# A minibinder against bacterial phosphoribosyl-ATP pyrophosphatase

The starting design, an 86-residue minibinder, lay against bacterial phosphoribosyl-ATP pyrophosphatase using its second and third helices. All structures and binding effects described here were computed, not measured.

Target: MKIMQFLDQLSKVIEDRRDNPREGSYTCYLFASGEDEILKKIGEEAVEVILAAKGQGHQRIVEEVSDLLYHVLVLLSLKRVNLDEIEEELRRRHGK

Starting design: NNDDDDDPDSAVEREIQRRQEAKAQTLEGQFISRAQDIRVGALSFIADVLANGGDNAVERIEAAIESAIDKLPAALADYLRQLRAQ

A model of the two together, with the target as the first chain:
């Protein structure tokens, strides 16, 4: 399965949590906490990725990159940036 | 409890939450969290000054950097001040 297809699916779930709050949802907690909390989480996971890469092993890298990516998708949802826009920008750079 | 555990749409966020809670219980995780509080605060202030700061923007940014350094453990703060003075 293509990674972009799954990330788009996951982004749709995140949008649903933004628009239809539910009790007990971590993602709803992030939206309720606001932009600075989401930005803080991105910074935290970026540091965790660095630490994983410097000596915690392959599987820990996978886990921490997944954590980082999830919080980036939450930020994109908060800012109404579609994942398609990210893909298009990277394709633009690739195609020059 | 069980309906959420079987929902694949919620499974990812539940695992993210469990991992966040585990990290919060460690000294390493708590240190990282505090460092990111300082970073977000400083960057948000810098962004505001650059958008609205007028003639004193650079001076206000330098003051914010010093304030952020003051929130660090003393040995690290002293080291960073030495680097800035060079």
């Amino acid at each position: 399965m293509k990674i972009m297809q799954f990330l788009d699916q996951l982004s749709k779930v995140i949008e649903d949590r933004r628009d239809n709050p539910r009790e007990g949802s971590y993602t709803c907690y992030l939206f309720a906490s606001g932009e600075d909390e989401i930005l803080k989480k991105i910074g935290e996971e970026a540091v965790e990725v660095i630490l994983a890469a410097k000596g915690q092993g392959h599987q820990r890298i996978v886990e921490e990159v997944s954590d980082l990516l999830y919080h980036v998708l939450v930020l994109l949802s908060l800012k109404r940036v579609n994942l398609d826009e990210i893909e298009e920008e990277l394709r633009r750079r690739h195609g020059k | 409890n069980n309906d959420d555990d079987d929902d694949p749409d919620s499974a990812v966020e539940r695992e993210i939450q469990r991992r966040q809670e585990a990290k919060a219980q460690t000294l390493e995780g708590q240190f990282i969290s505090r460092a990111q509080d300082i970073r977000v605060g400083a960057l948000s202030f810098i962004a505001d000054v650059l958008a609205n700061g007028g003639d004193n923007a650079v001076e206000r940014i330098e003051a914010a950097i010093e304030s952020a350094i003051d929130k660090l453990p003393a040995a690290l703060a002293d080291y960073l001040r030495q680097l800035r003075a060079q």

Binder helix 2 ran past the target's Arg17, Tyr26 and Tyr70 toward an acidic patch formed by target Glu45, Glu63, Glu64 and Asp67. Helix 3 followed the target from Leu51 to Asp36. Each variant was made from, and compared with, the best design so far. Substitutions are all in the binder, and target residues are labelled as such.

## Polar contacts along both helices

The predicted grip of the p.Asp4Glu + p.Gln36Lys variant loosened. Asp4 had no stable partner, while Gln36 had rested against target Gly43 and Glu44. Lysine may have been repelled by nearby target Lys40, but the variant could not be placed reliably.

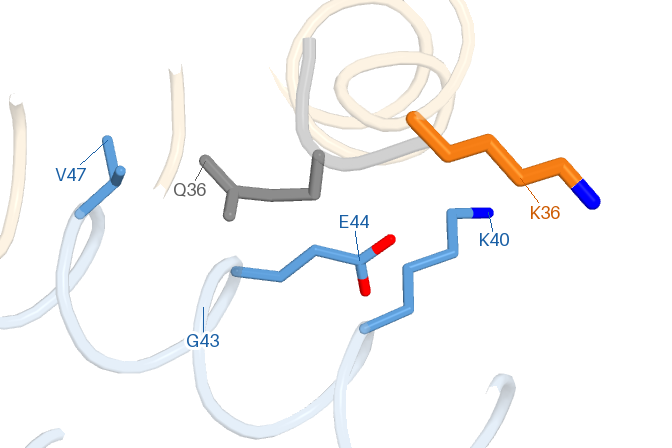
p.Gln36Lys near target Lys40, Gly43 and Glu44, with the old side chain gray, the new one orange and target residues blue. These views use one predicted model apiece and draw its polar contacts as dashes; some don't hold up in repeat predictions, and the text doesn't count them.

The model said p.Gln17Glu + p.Lys23Asn + p.Glu28Ala weakened the interface, leaving the binder's position uncertain. Gln17 had touched target Tyr26, and Glu28 target Leu51. Lys23 had formed salt bridges with target Glu45, Glu64 and Asp67, which short, neutral asparagine cannot do, making this a plausible cause.

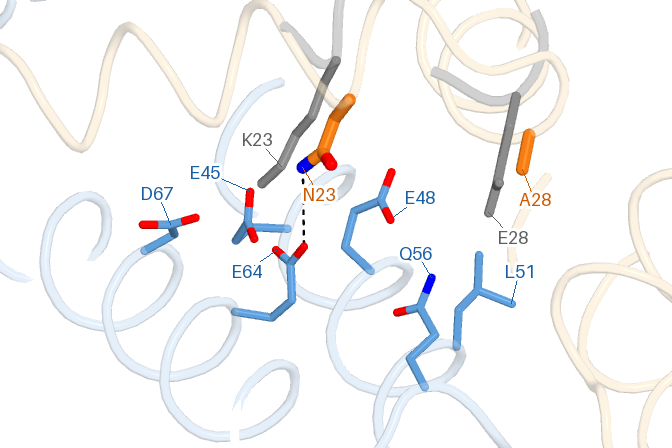
p.Lys23Asn + p.Glu28Ala near target Glu45, Glu48, Leu51, Glu64 and Asp67.

For p.Gln36Met + p.Asp37Glu, the predicted call was essentially unchanged binding. Met36 kept glutamine's contacts and also reached target Lys40. Glu37 still touched that lysine but lacked aspartate's salt bridge, so a gain and a loss may have cancelled.

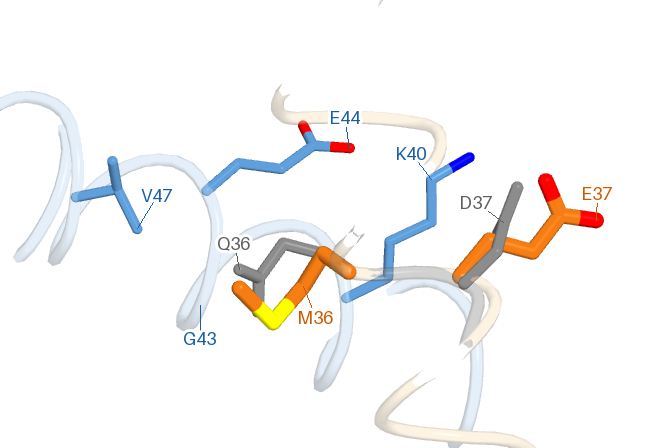
p.Gln36Met + p.Asp37Glu near target Lys40, Gly43 and Glu44.

Put simply, p.Glu13Met + p.Arg19Tyr + p.Gln36His was predicted to make the binder stick less tightly. Glu13 had paired with target Arg17 and hydrogen-bonded to target Ser25 and Thr27, while Arg19 had bridged target Glu63, Glu64 and Asp67. Removing both charges probably hurt, although no dependable complex emerged to separate this from the effect of His36.

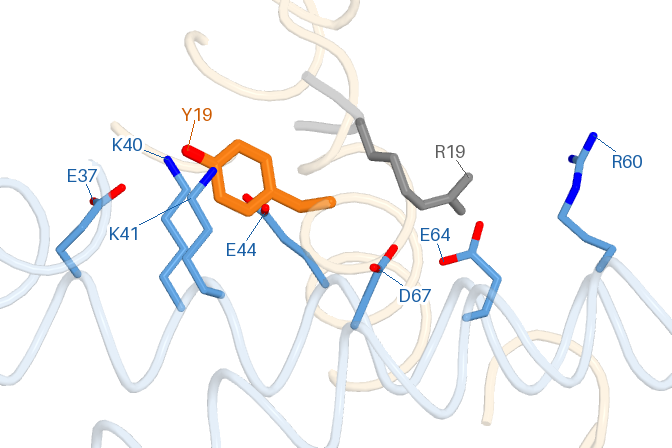
p.Arg19Tyr laid onto the earlier design's pose, near target Arg60, Glu64 and Asp67.

The modelled grip of the p.Glu28Gln + p.Val40Tyr variant neither tightened nor loosened appreciably. Gln28 turned a like-charge approach to target Glu48 into a hydrogen bond. Tyr40 hydrogen-bonded to target Asp36 but gave up valine's contact with target Lys40, and Lys23 lost touch with target Glu48. The new bonds brought no net benefit.

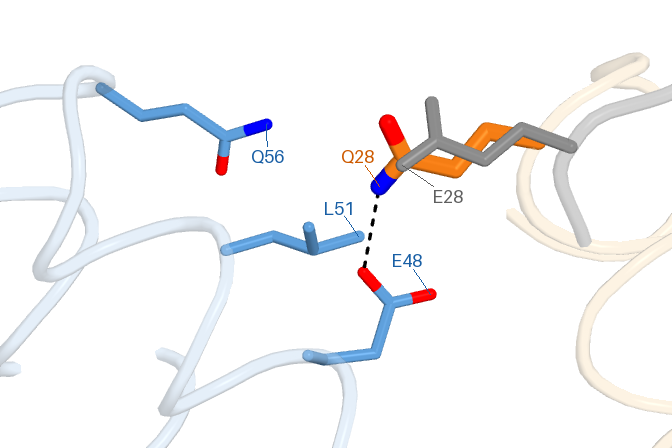
p.Glu28Gln near target Glu48, Leu51 and Gln56.

## Around the target's Arg17

The model said p.Glu13Asn + p.Glu28Ala weakened the interface, and it found no convincing arrangement. Asparagine is shorter than glutamate and uncharged, so it could not preserve the salt bridge to target Arg17. Alanine also offered target Leu51 less surface.

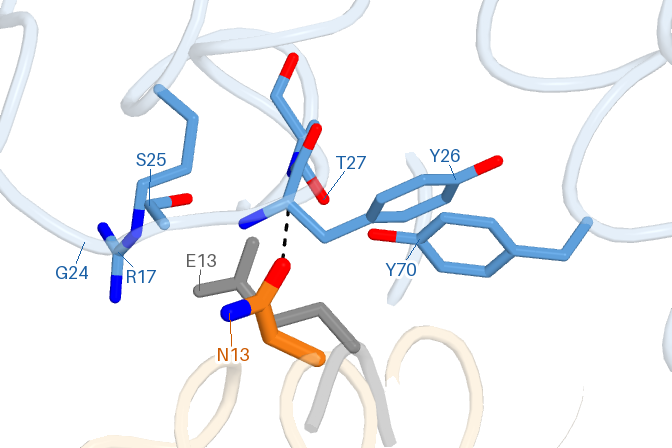
p.Glu13Asn near target Arg17, Ser25 and Thr27.

For p.Glu13Asn + p.Gln36Glu, the predicted call was reduced binding, again without a trustworthy placement. The recurrence of Asn13 cast suspicion on losing Glu13's polar network, though Glu36 would also have brought negative charge toward target Glu44.

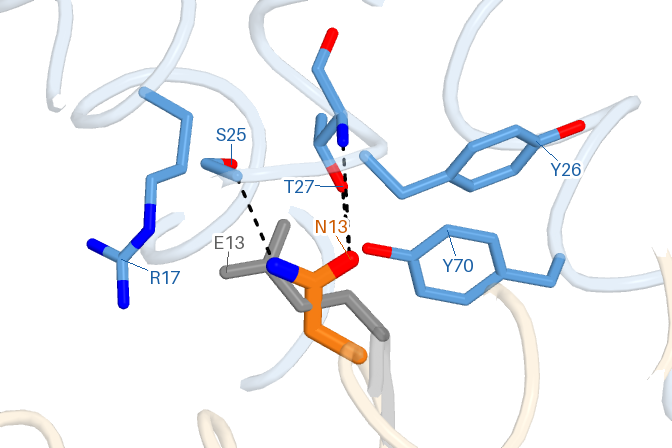
p.Glu13Asn near target Arg17, Tyr26 and Thr27.

## Helix 3 and the neighbouring acidic patch

In the prediction, p.Ile32Leu + p.Asp37Gln made the binder stick much as before. Leu32 stayed against target Val47 and exchanged target Glu44 for Glu48. Gln37 only grazed target Lys40, which Gln36 now reached. The salt bridge from Asp37 therefore looked dispensable.

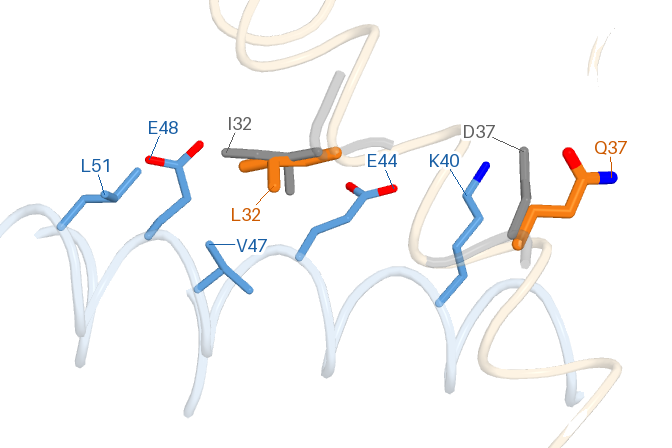
p.Ile32Leu + p.Asp37Gln near target Lys40, Glu44, Val47 and Glu48.

The computed grip of the p.Arg19Ile + p.Ser33Lys variant loosened, and its position was unresolved. Isoleucine could not replace Arg19's salt bridges to the acidic patch. Ser33 had hydrogen-bonded to target Lys40 and Glu44, where a long, positive side chain may have fitted poorly. None of the variants so far had displaced the starting design.

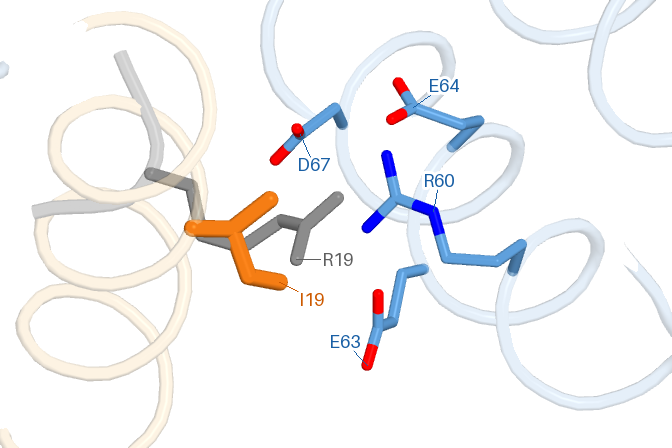
p.Arg19Ile near target Arg60, Glu63, Glu64 and Asp67.

The model said p.Gln36Met + p.Arg39Ile greatly strengthened the interface, and this became the best design so far. Met36 again spanned target Lys40, Gly43 and Glu44, and Ser44 gained a hydrogen bond to target Asp36. Arg39 had only brushed target Gly43, and Ile39 made no lasting contact. Methionine's flexible, nonpolar chain plausibly suited the flat surface over glycine, but it had brought no gain alongside Glu37, so it could not take sole credit.

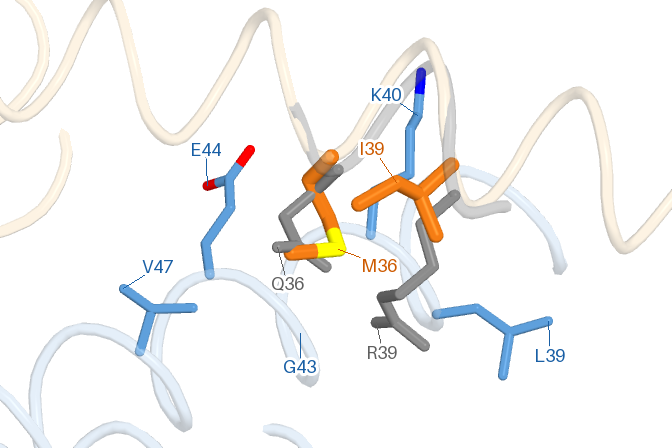
p.Gln36Met + p.Arg39Ile near target Leu39, Lys40, Gly43 and Glu44.

For p.Met36Asp + p.Val40Gly, the predicted call was sharply reduced binding, with no credible complex. Aspartate put a short, charged group near target Glu44. Glycine removed the side chain that had met target Leu39 and Lys40, and may have destabilized the helix.

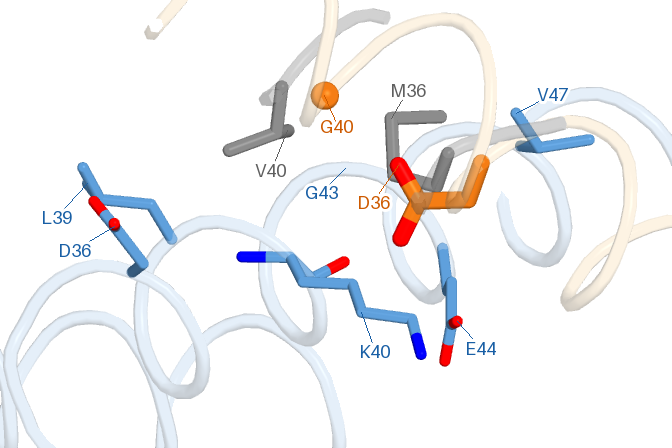
p.Met36Asp + p.Val40Gly near target Leu39, Lys40, Gly43 and Glu44.

Put simply, p.Glu28Ile + p.Asp37Glu was expected to make the binder stick more tightly, and both substitutions were carried forward. Ile28 only skimmed target Leu51 but removed the negative charge near target Glu48. Glu37 touched target Lys40 without the former salt bridge. Relieved repulsion may have helped, although Gln28 had removed the same charge in a variant that gained nothing.

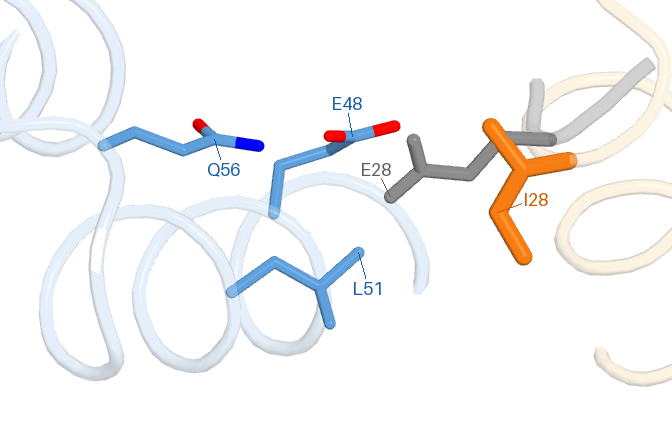
p.Glu28Ile near target Glu48, Leu51 and Gln56.

## Helix 2 beside the target's Tyr26

The predicted grip of the p.Gln20Leu + p.Glu37Trp variant loosened. Gln20 had leaned on target Tyr26 and hydrogen-bonded to target Lys41 and Glu45. Leu20 touched target Lys41 and His71 but could make neither bond, probably leaving charged groups less well satisfied. Trp37, despite its bulk, still met only target Lys40.

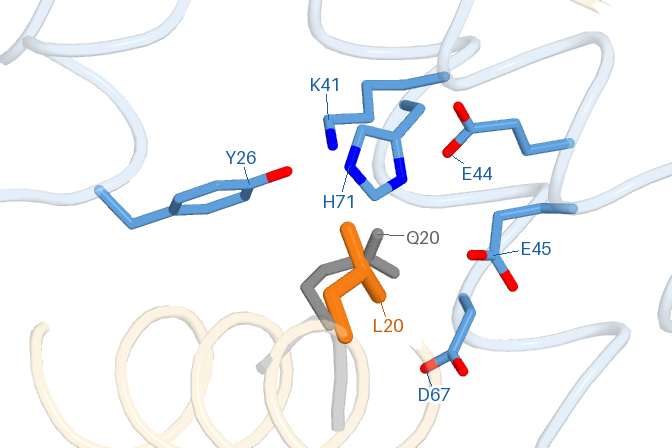
p.Gln20Leu near target Tyr26, Lys41, Glu45 and His71.

The model said p.Arg19Lys + p.Gln20Ile severely weakened the interface, and it could not settle the binder in place. Isoleucine lacked Gln20's hydrogen-bonding amide. Lysine kept the charge at position 19, but may have been unable to span the acidic patch as arginine's broad guanidinium group had.

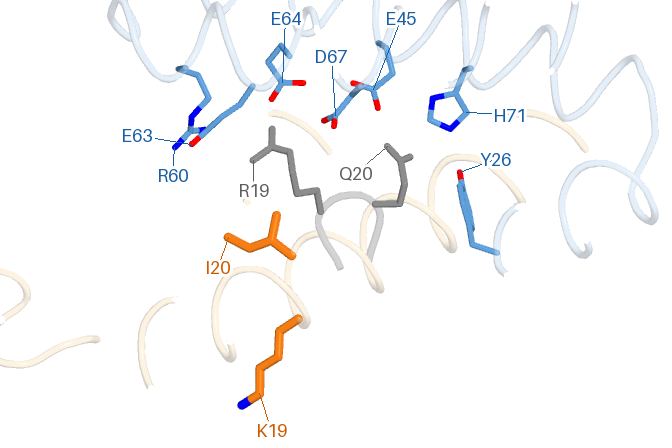
p.Arg19Lys + p.Gln20Ile laid onto the earlier design's pose, near target Tyr26, Glu45, Glu63, Glu64 and Asp67.

For p.Glu13Ile + p.Ile32Tyr, the predicted call was greatly reduced binding. Ile13 touched target Arg17 but lost the salt bridge and the hydrogen bonds to target Ser25 and Thr27. Tyr32 kept target Val47 and traded target Glu44 for Leu51, while Glu37 left target Lys40. The missing polar network seemed the likelier cause, in line with earlier changes at position 13.

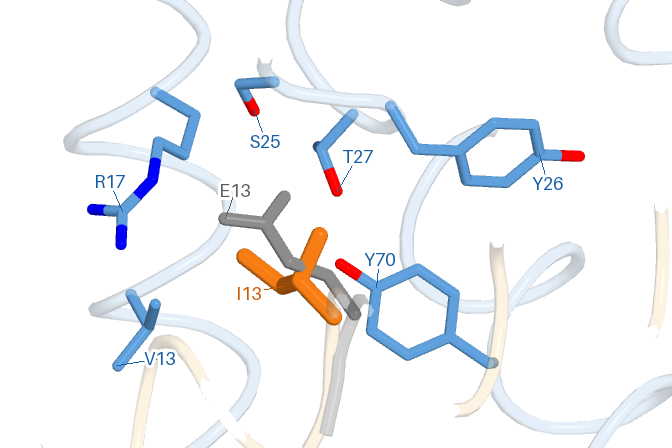
p.Glu13Ile near target Arg17, Ser25 and Thr27.

In the prediction, p.Glu13Asp + p.Ile16Arg + p.Arg19Tyr made the binder stick far less tightly, with no reliable placement. Aspartate kept Glu13's charge but shortened its reach. Arginine put a charge where Ile16 had nestled against target Tyr26, Asp67 and Tyr70, and Tyr19 gave up the salt bridges. Any of these could have contributed.

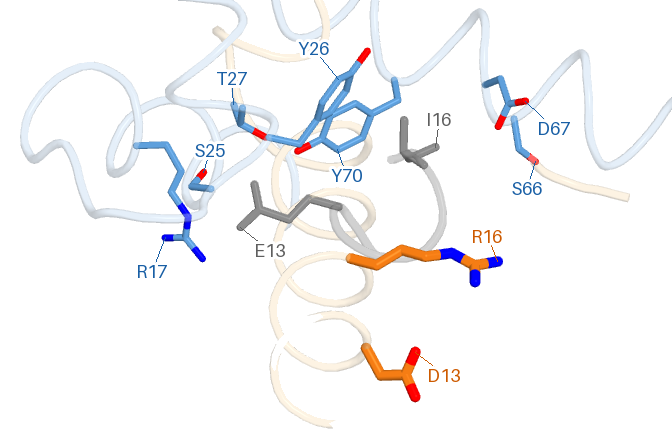
p.Glu13Asp + p.Ile16Arg laid onto the earlier design's pose, near target Arg17, Tyr26, Asp67 and Tyr70.

## Near the target's Lys40 and Lys41

The modelled grip of the p.Glu37Ser + p.Ala63Gly + p.Pro73Glu variant tightened, and it became the best design so far. Ser37 touched target Lys40, as glutamate had. Positions 63 and 73, in helix 4, had no persistent target contact before or after, so the contacts did not explain the gain.

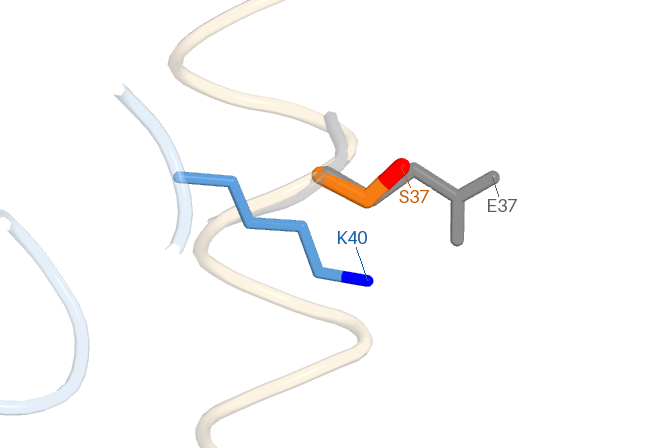
p.Glu37Ser beside target Lys40.

The model said p.Asp9Asn + p.Gln20Glu + p.Lys23Arg weakened the interface. Asn9 still touched target Val13, and Arg23 added a salt bridge to target Glu48. Glu20 paired with target Lys41 but sat close to target Glu44 and Glu45, while Val12 lost target Leu10 and Ile16 lost target Asp67. Repulsion and poorer packing may have outweighed the new salt bridges.

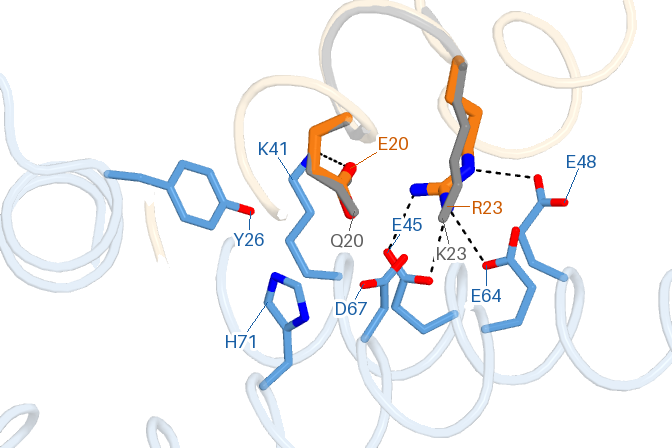
p.Gln20Glu + p.Lys23Arg near target Lys41, Glu45, Glu48, Glu64 and Asp67.

## What this target wants from a binder

The best design overall carried p.Glu28Ile + p.Gln36Met + p.Glu37Ser's serine at position 37 + p.Arg39Ile + p.Ala63Gly + p.Pro73Glu. Its interface was modelled with confidence, and its predicted binding was far better than that of the start.

Final design: NNDDDDDPDSAVEREIQRRQEAKAQTLIGQFISRAMSIIVGALSFIADVLANGGDNAVERIEGAIESAIDKLEAALADYLRQLRAQ

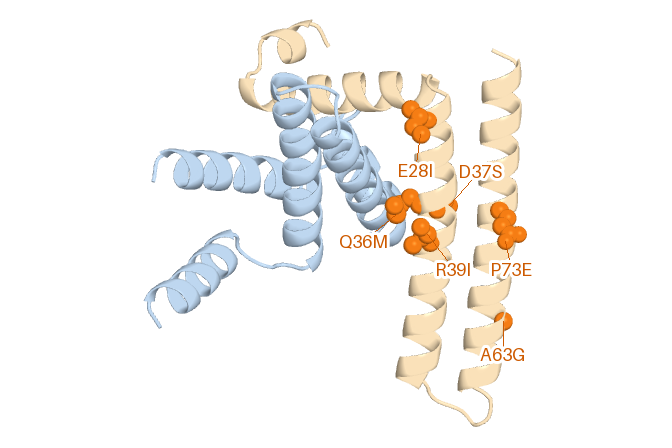
The final complex, with the target pale blue, the binder pale orange and side chains that differ from the start as orange spheres.

On helix 2, the predictions favored keeping the original side chains: Glu13 for target Arg17, Ser25 and Thr27; nonpolar Ile16 for the two target tyrosines; Arg19 and Lys23 for the acidic patch; and a neutral amide, Gln20, between target Lys41 and Glu45. Every variant that altered one of these fared worse, though always alongside other substitutions.

On helix 3, they favored mostly uncharged surfaces: isoleucine at 28 and 39, an aliphatic residue at 32 against target Val47, and Met36 over target Gly43, with Ser33 and Ser44 supplying hydrogen bonds. Position 37 needed no salt bridge. The changes to avoid were charge at 36, glycine at 40, a hydrophobic or acidic residue at 20, and any that stripped the charges from 13, 19 or 23.